User: The target is a carrier domain-containing protein from Gammaproteobacteria.

Target sequence: MDSVDAVRDFIKSLLELKGESSDVSDTEPLLPAGLIDSMDVVQTVLFLEENFGVDFSVRPFTPDDFESIESISRLASLEQWRI

Starting binder: PLSEEERKELREALKEAFENFRKVHKEAREELKKGGLSKEEMEQLIRDLKKAMRQILRAWAKLSEEDRKKYEDEFRELADQLLEFKEEVRRRSQ

Folding the sequences together gives this model.
Amino acid sequence: MDSVDAVRDFIKSLLELKGESSDVSDTEPLLPAGLIDSMDVVQTVLFLEENFGVDFSVRPFTPDDFESIESISRLASLEQWRI
Amino acid sequence: PLSEEERKELREALKEAFENFRKVHKEAREELKKGGLSKEEMEQLIRDLKKAMRQILRAWAKLSEEDRKKYEDEFRELADQLLEFKEEVRRRSQ
Repeated sequence: MDSVDAVRDFIKSLLELKGESSDVSDTEPLLPAGLIDSMDVVQTVLFLEENFGVDFSVRPFTPDDFESIESISRLASLEQWRI
Repeated sequence: PLSEEERKELREALKEAFENFRKVHKEAREELKKGGLSKEEMEQLIRDLKKAMRQILRAWAKLSEEDRKKYEDEFRELADQLLEFKEEVRRRSQ
């Protein structure tokens, strides 16, 4: 299962637990549109740590990283590309 | 389905996890304010907060939807505090 599929499933489950519609596309604005909030960001960060081995105590992220499912999935993947 | 006694226990577990986070956050802020921490020491403060947040998440996952709605504003406040703390550490590390 690739990172986009895992992130999509997780975000959809978060929305369902909040009693919201989970009918979202991979590019639909999340954080900028208020569809997710800081609770959701923290839950997502910890999900990424558990499932992709990223340590966000060390790695920075910004609100822009939470623009969409697609943006979040890149956050999980880019850690593996060191310069 | 959960009994009312079980729901009460889960709400109390969440409240305890909230109070633990608040204590850890206050202590972390005091250490950060003193200054003089290494990058590794500041990162450890973030890990302490994350551990406290994981305890909140475990309690949160067990709550009913109705009880989650009751406490979500407080949870959001604490999530904001974690994110603000991480941003402050980032600024001090620049």

Expert: All structures and binding effects here are computed with a model rather than measured.

User: In the first trial, would M53F be expected to raise or lower the starting design's binding?

Expert: Lower it sharply, most likely. M53, on the binder's second helix, rests against target V42. With phenylalanine, the model finds no reliable binding arrangement, perhaps because a rigid ring cannot fit where flexible methionine does. The starting design remains the template, the best so far.

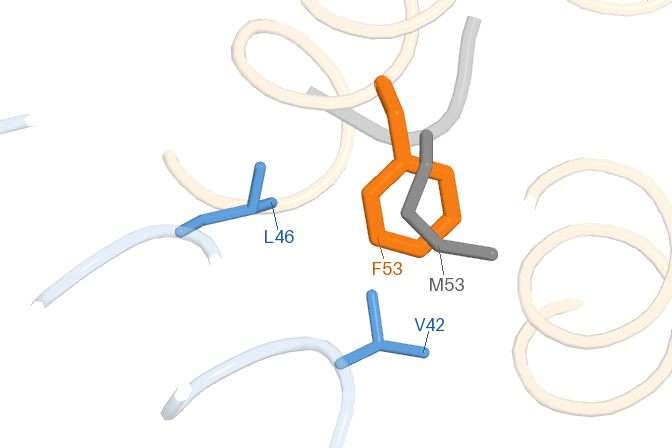
M53F beside target V42 and L46, with the old side chain gray, the new one orange and target residues blue. Here and below, any dashes link polar atoms that lie close in one sampled model; the description keeps to bonds found in a majority of the models.

User: What happens to predicted affinity when E43K, L57P and A79E are introduced together?

Expert: It falls steeply. In the template, binder E43 grazes target S57 and V58, binder L57 lies against target Q43 and L46, and binder A79 meets target S38 and V42. The variant cannot be placed with confidence. Proline may disrupt the second helix, and glutamate may crowd a nonpolar contact, but this trial cannot separate the effects.

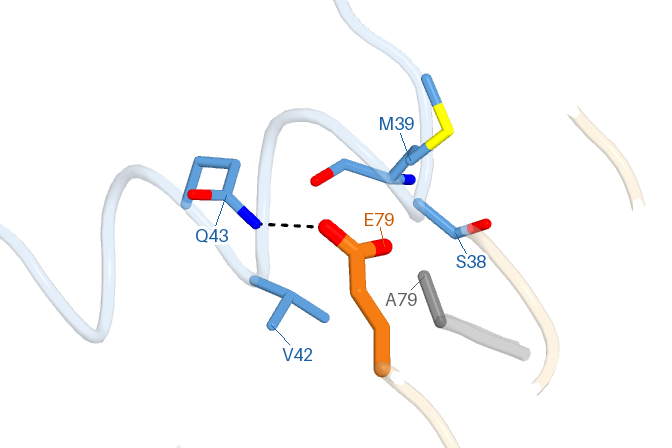
A79E with target S38, M39, V42 and Q43.

User: Weaker or stronger in the model: the binder with K69F?

Expert: Weaker. K69, on the binder's third helix, only brushes target K18, and phenylalanine finds no lasting partner. Losing so faint a contact does not readily explain the drop.

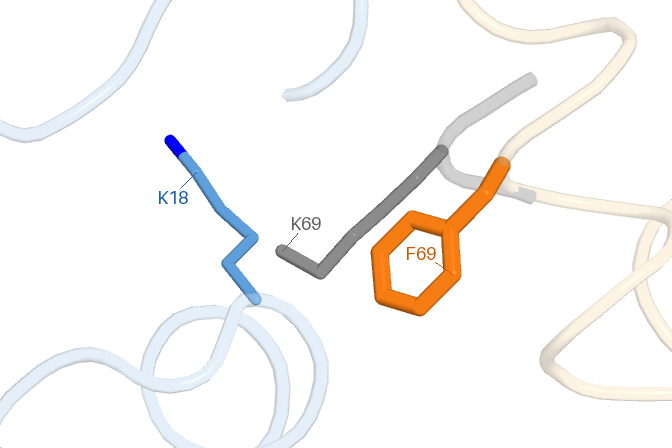
K69F near target K18.

User: Would A79L be expected to raise or lower binding?

Expert: Lower it greatly, most likely. Alanine's methyl group fits against target S38 and V42, whereas the leucine variant yields no dependable complex. The third helix probably approaches the target too closely here for a larger side chain.

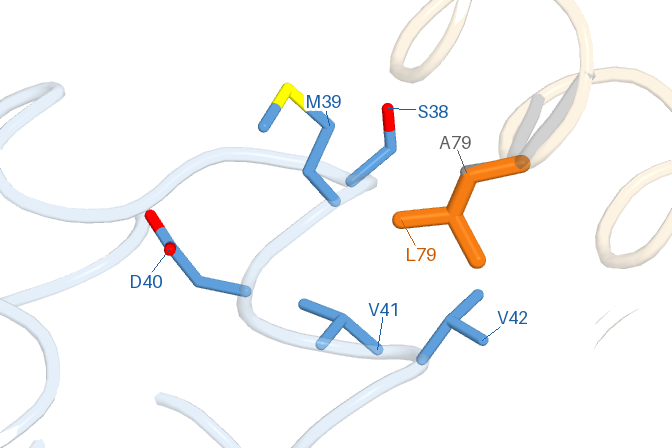
A79L laid onto the template's pose, with target S38 through V42.

User: What does E43K alone do to predicted affinity?

Expert: Affinity falls. Binder E43 skims target S57 and V58, while lysine settles against V58. That closer contact does not account for the loss, though the added positive charge might.

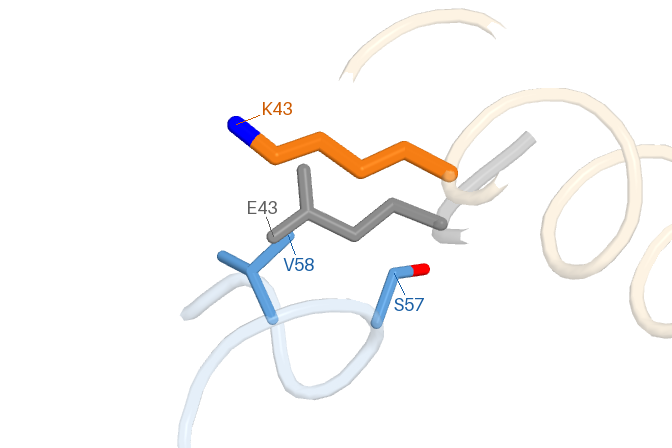
E43K beside target S57 and V58.

User: Is the binder with R54K, E65D and F75L predicted to be weaker or stronger?

Expert: Much weaker. Binder R54 forms salt bridges with target E49 and E50; lysine loses both, keeping only the contact with target L46. Binder E65 grazes target L17 and G19, while D65 has no steady partner. L75 still meets target M39, as F75 does. The lost bridges are a plausible cause, since arginine's broad charged tip spans two carboxylates more easily, but no substitution is isolated.

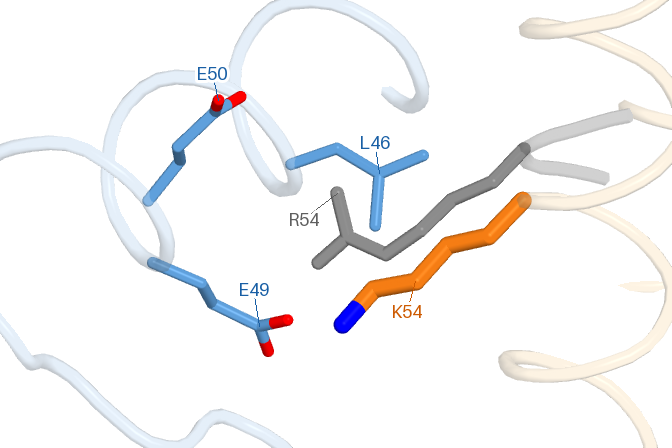
R54K with target L46, E49 and E50.

User: Should we expect L83F to raise or lower binding?

Expert: Lower it a great deal, most likely. L83, on the binder's third helix, nestles among target S38, V41, V42 and F61. With phenylalanine, the docking becomes uncertain, suggesting that this mostly hydrophobic hollow is too tight for the ring.

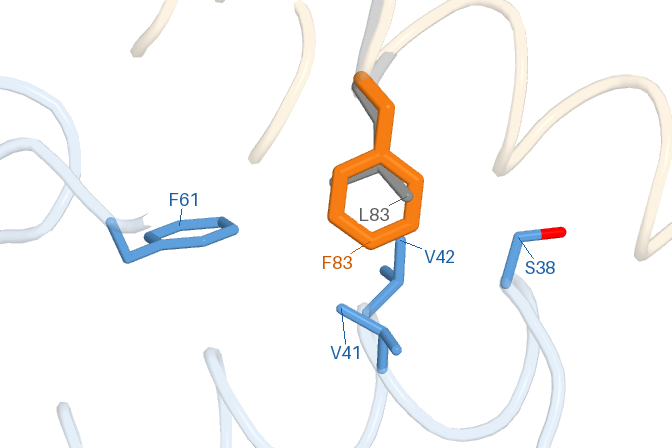
L83F laid onto the template's pose, with target S38, V41, V42 and F61.

User: What happens to modelled affinity with R90Y?

Expert: It rises. R90, near the end of the binder's third helix, has no stable contact with the target. Tyrosine lies against P60 in a target loop. Aromatic rings stack well on proline, so this probably extends the interface. R90Y joins the template.

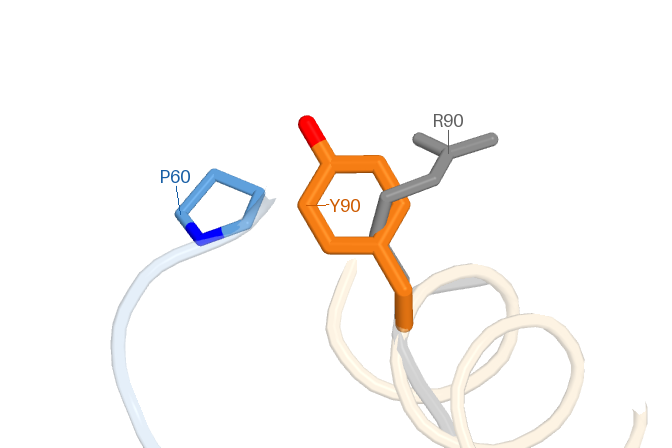
R90Y next to target P60.

User: Weaker or stronger, by prediction: the template with E43L, I46Q and M53V?

Expert: Far weaker, so the template stays. Binder L43 touches target S57 as well as V58, and Q46 keeps isoleucine's contact with S57 while adding a hydrogen bond to its backbone. However, V53 hardly reaches target V42 and L46, both of which methionine covers in this template. Binder R47 also loses its salt bridge to target D55. Valine's short reach may be responsible, though the other substitutions could contribute.

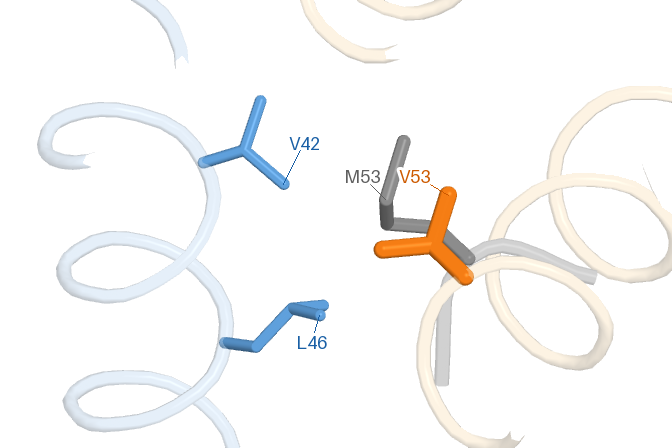
M53V with target V42 and L46.

User: Would A61Q, E65R and Y71N together be expected to raise or lower binding?

Expert: Raise it, most likely. Binder positions 61 and 71 have no steady target contact before or after. Position 65 goes from none to a light touch on target K18 and G19, while binder W60 loses its contact with target M39. These shifts do not explain the gain, and no single substitution can be credited. All three enter the template.

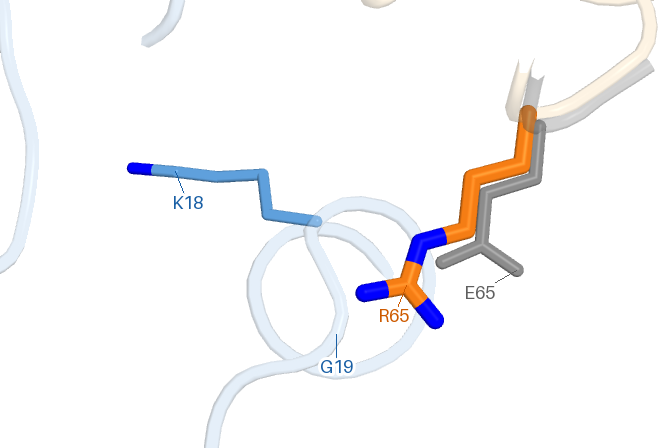
E65R near target K18 and G19.

User: How does predicted affinity respond to I46S?

Expert: It falls. I46, on the binder's second helix, leans on target S57, which the shorter serine scarcely reaches. Binder K86 also gains contact with target F56 but loses a hydrogen bond to the backbone of target R59. Isoleucine's bulk seems to help support this loop.

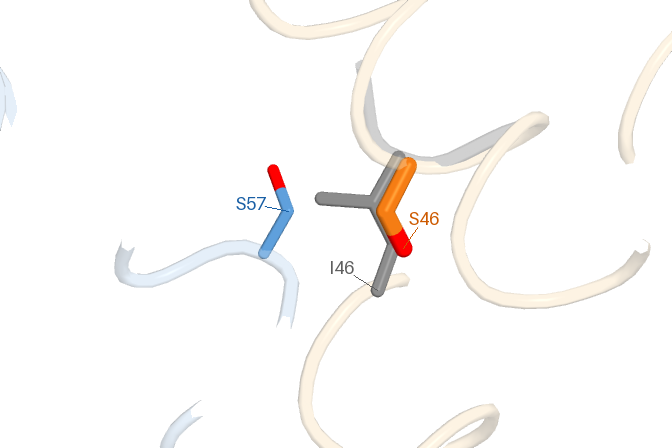
I46S beside target S57.

User: Does the model make the binder with R76M weaker or stronger?

Expert: Much weaker. R76, on the binder's third helix, forms a salt bridge with target D37 and lies along target M39. The methionine variant has no convincing bound arrangement. Methionine could supply nonpolar contact but no charge, so the bridge is probably an anchor.

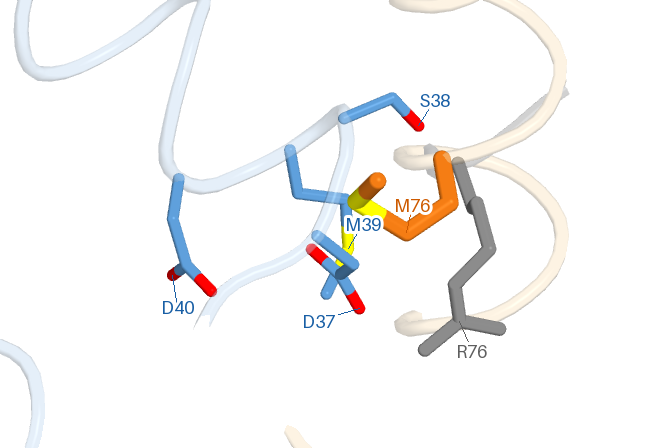
R76M laid onto the template's pose, with target D37 through D40.

User: Would E43Q be expected to raise or lower binding?

Expert: Neither; it would likely leave binding about the same. Glutamine rests on target V58 just as glutamate does in this template, and binder K86 picks up contact with target F56. A negative charge seems unnecessary here, even though lysine fares worse. The template keeps E43.

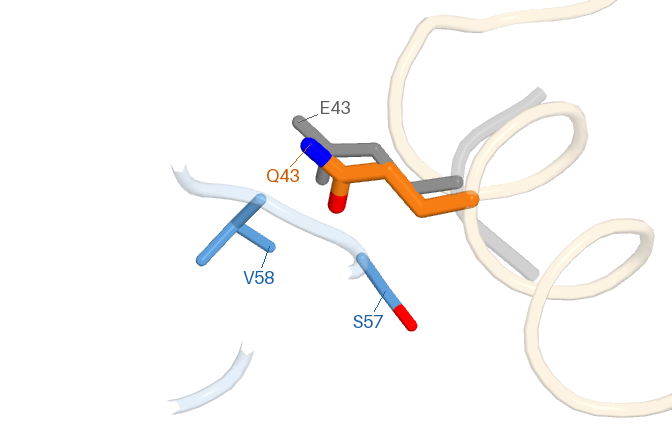
E43Q with target S57 and V58.

User: What happens to computed affinity when K86M is introduced?

Expert: It rises. K86, on the binder's third helix, hydrogen-bonds to the backbones of target F56 and R59 and touches target F61. Methionine gives up those bonds and sits against both phenylalanines. Binder Y90 now bonds to the F56 backbone and reaches F61, while binder E43 adds contact with target S57. An uncharged chain probably suits this aromatic patch better, with tyrosine taking over part of the polar role. K86M joins the template.

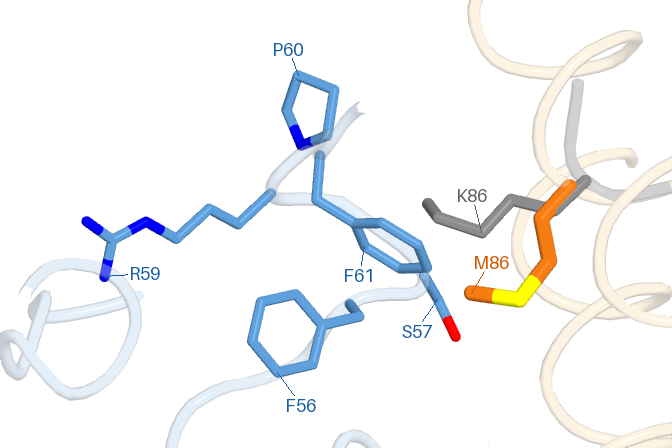
K86M with target F56, S57, R59, P60 and F61.

User: Weaker or stronger in the model: the binder with R47G?

Expert: Neither. Binder R47 forms a salt bridge with target D55 and rests on target S57; glycine keeps only a faint touch on S57. The bridge appears dispensable, perhaps because binder K50 also pairs with D55. The template retains R47.

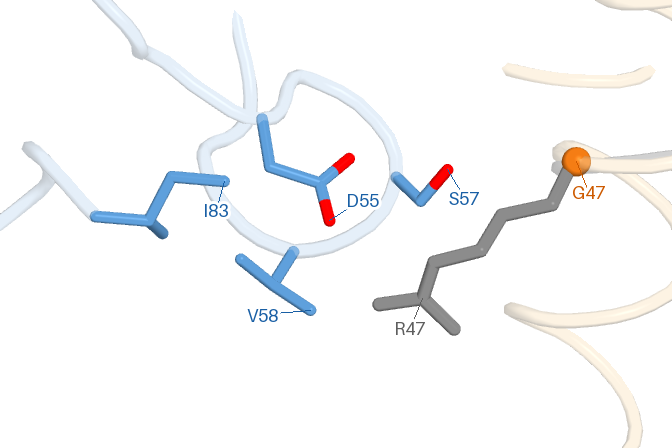
R47G with target D55, S57, V58 and I83.

User: Would L83S be expected to raise or lower binding?

Expert: Lower it markedly, most likely. Of leucine's partners, target S38, V41, V42 and F61, serine only grazes V42. Binder A79 also loses contact with S38, and binder Y90 with F61. A small polar side chain probably leaves the hollow unfilled.

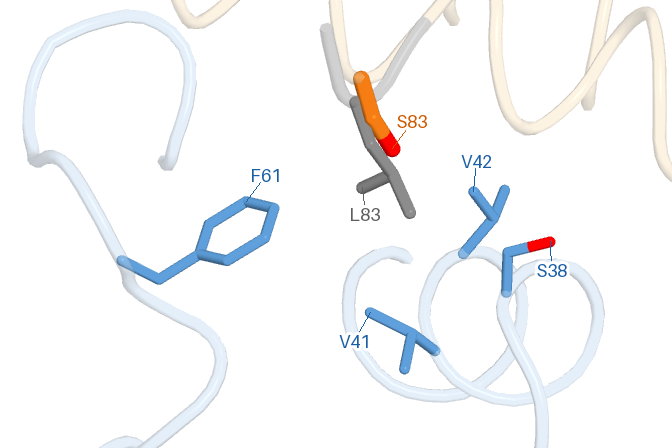
L83S with target S38, V41, V42 and F61.

User: Which design comes out best overall?

Expert: The template carrying A61Q, E65R, Y71N, K86M and R90Y. It is predicted to bind far better than the starting design, with a confidently modelled interface.

Final binder: PLSEEERKELREALKEAFENFRKVHKEAREELKKGGLSKEEMEQLIRDLKKAMRQILRAWQKLSREDRKKNEDEFRELADQLLEFMEEVYRRSQ

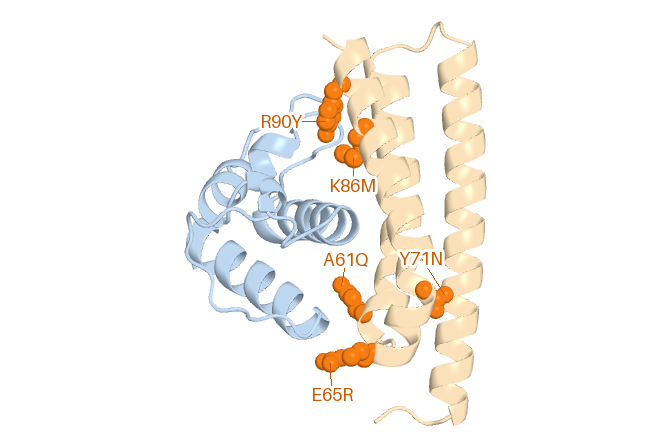
The final complex, with the target pale blue, the binder pale orange and side chains that differ from the start as orange spheres.

User: What does this target want from a binder?

Expert: The predictions favor closely fitted nonpolar side chains around target V42: methionine at binder position 53, alanine at 79 and leucine at 83. At the target loop from F56 to F61, they favor isoleucine at binder position 46, methionine at 86 and tyrosine at 90.

They also favor binder R76 opposite target D37 and, less certainly, binder R54 opposite target E49 and E50. Binder K50 and D80 add polar contacts, though neither is tested. Binder position 47 tolerates glycine, and 43 accepts glutamine.

The modelled results argue against rings at binder positions 53, 69 and 83, extra bulk at 79, serine at 46 or 83, lysine at 43 and removing the charge at 76.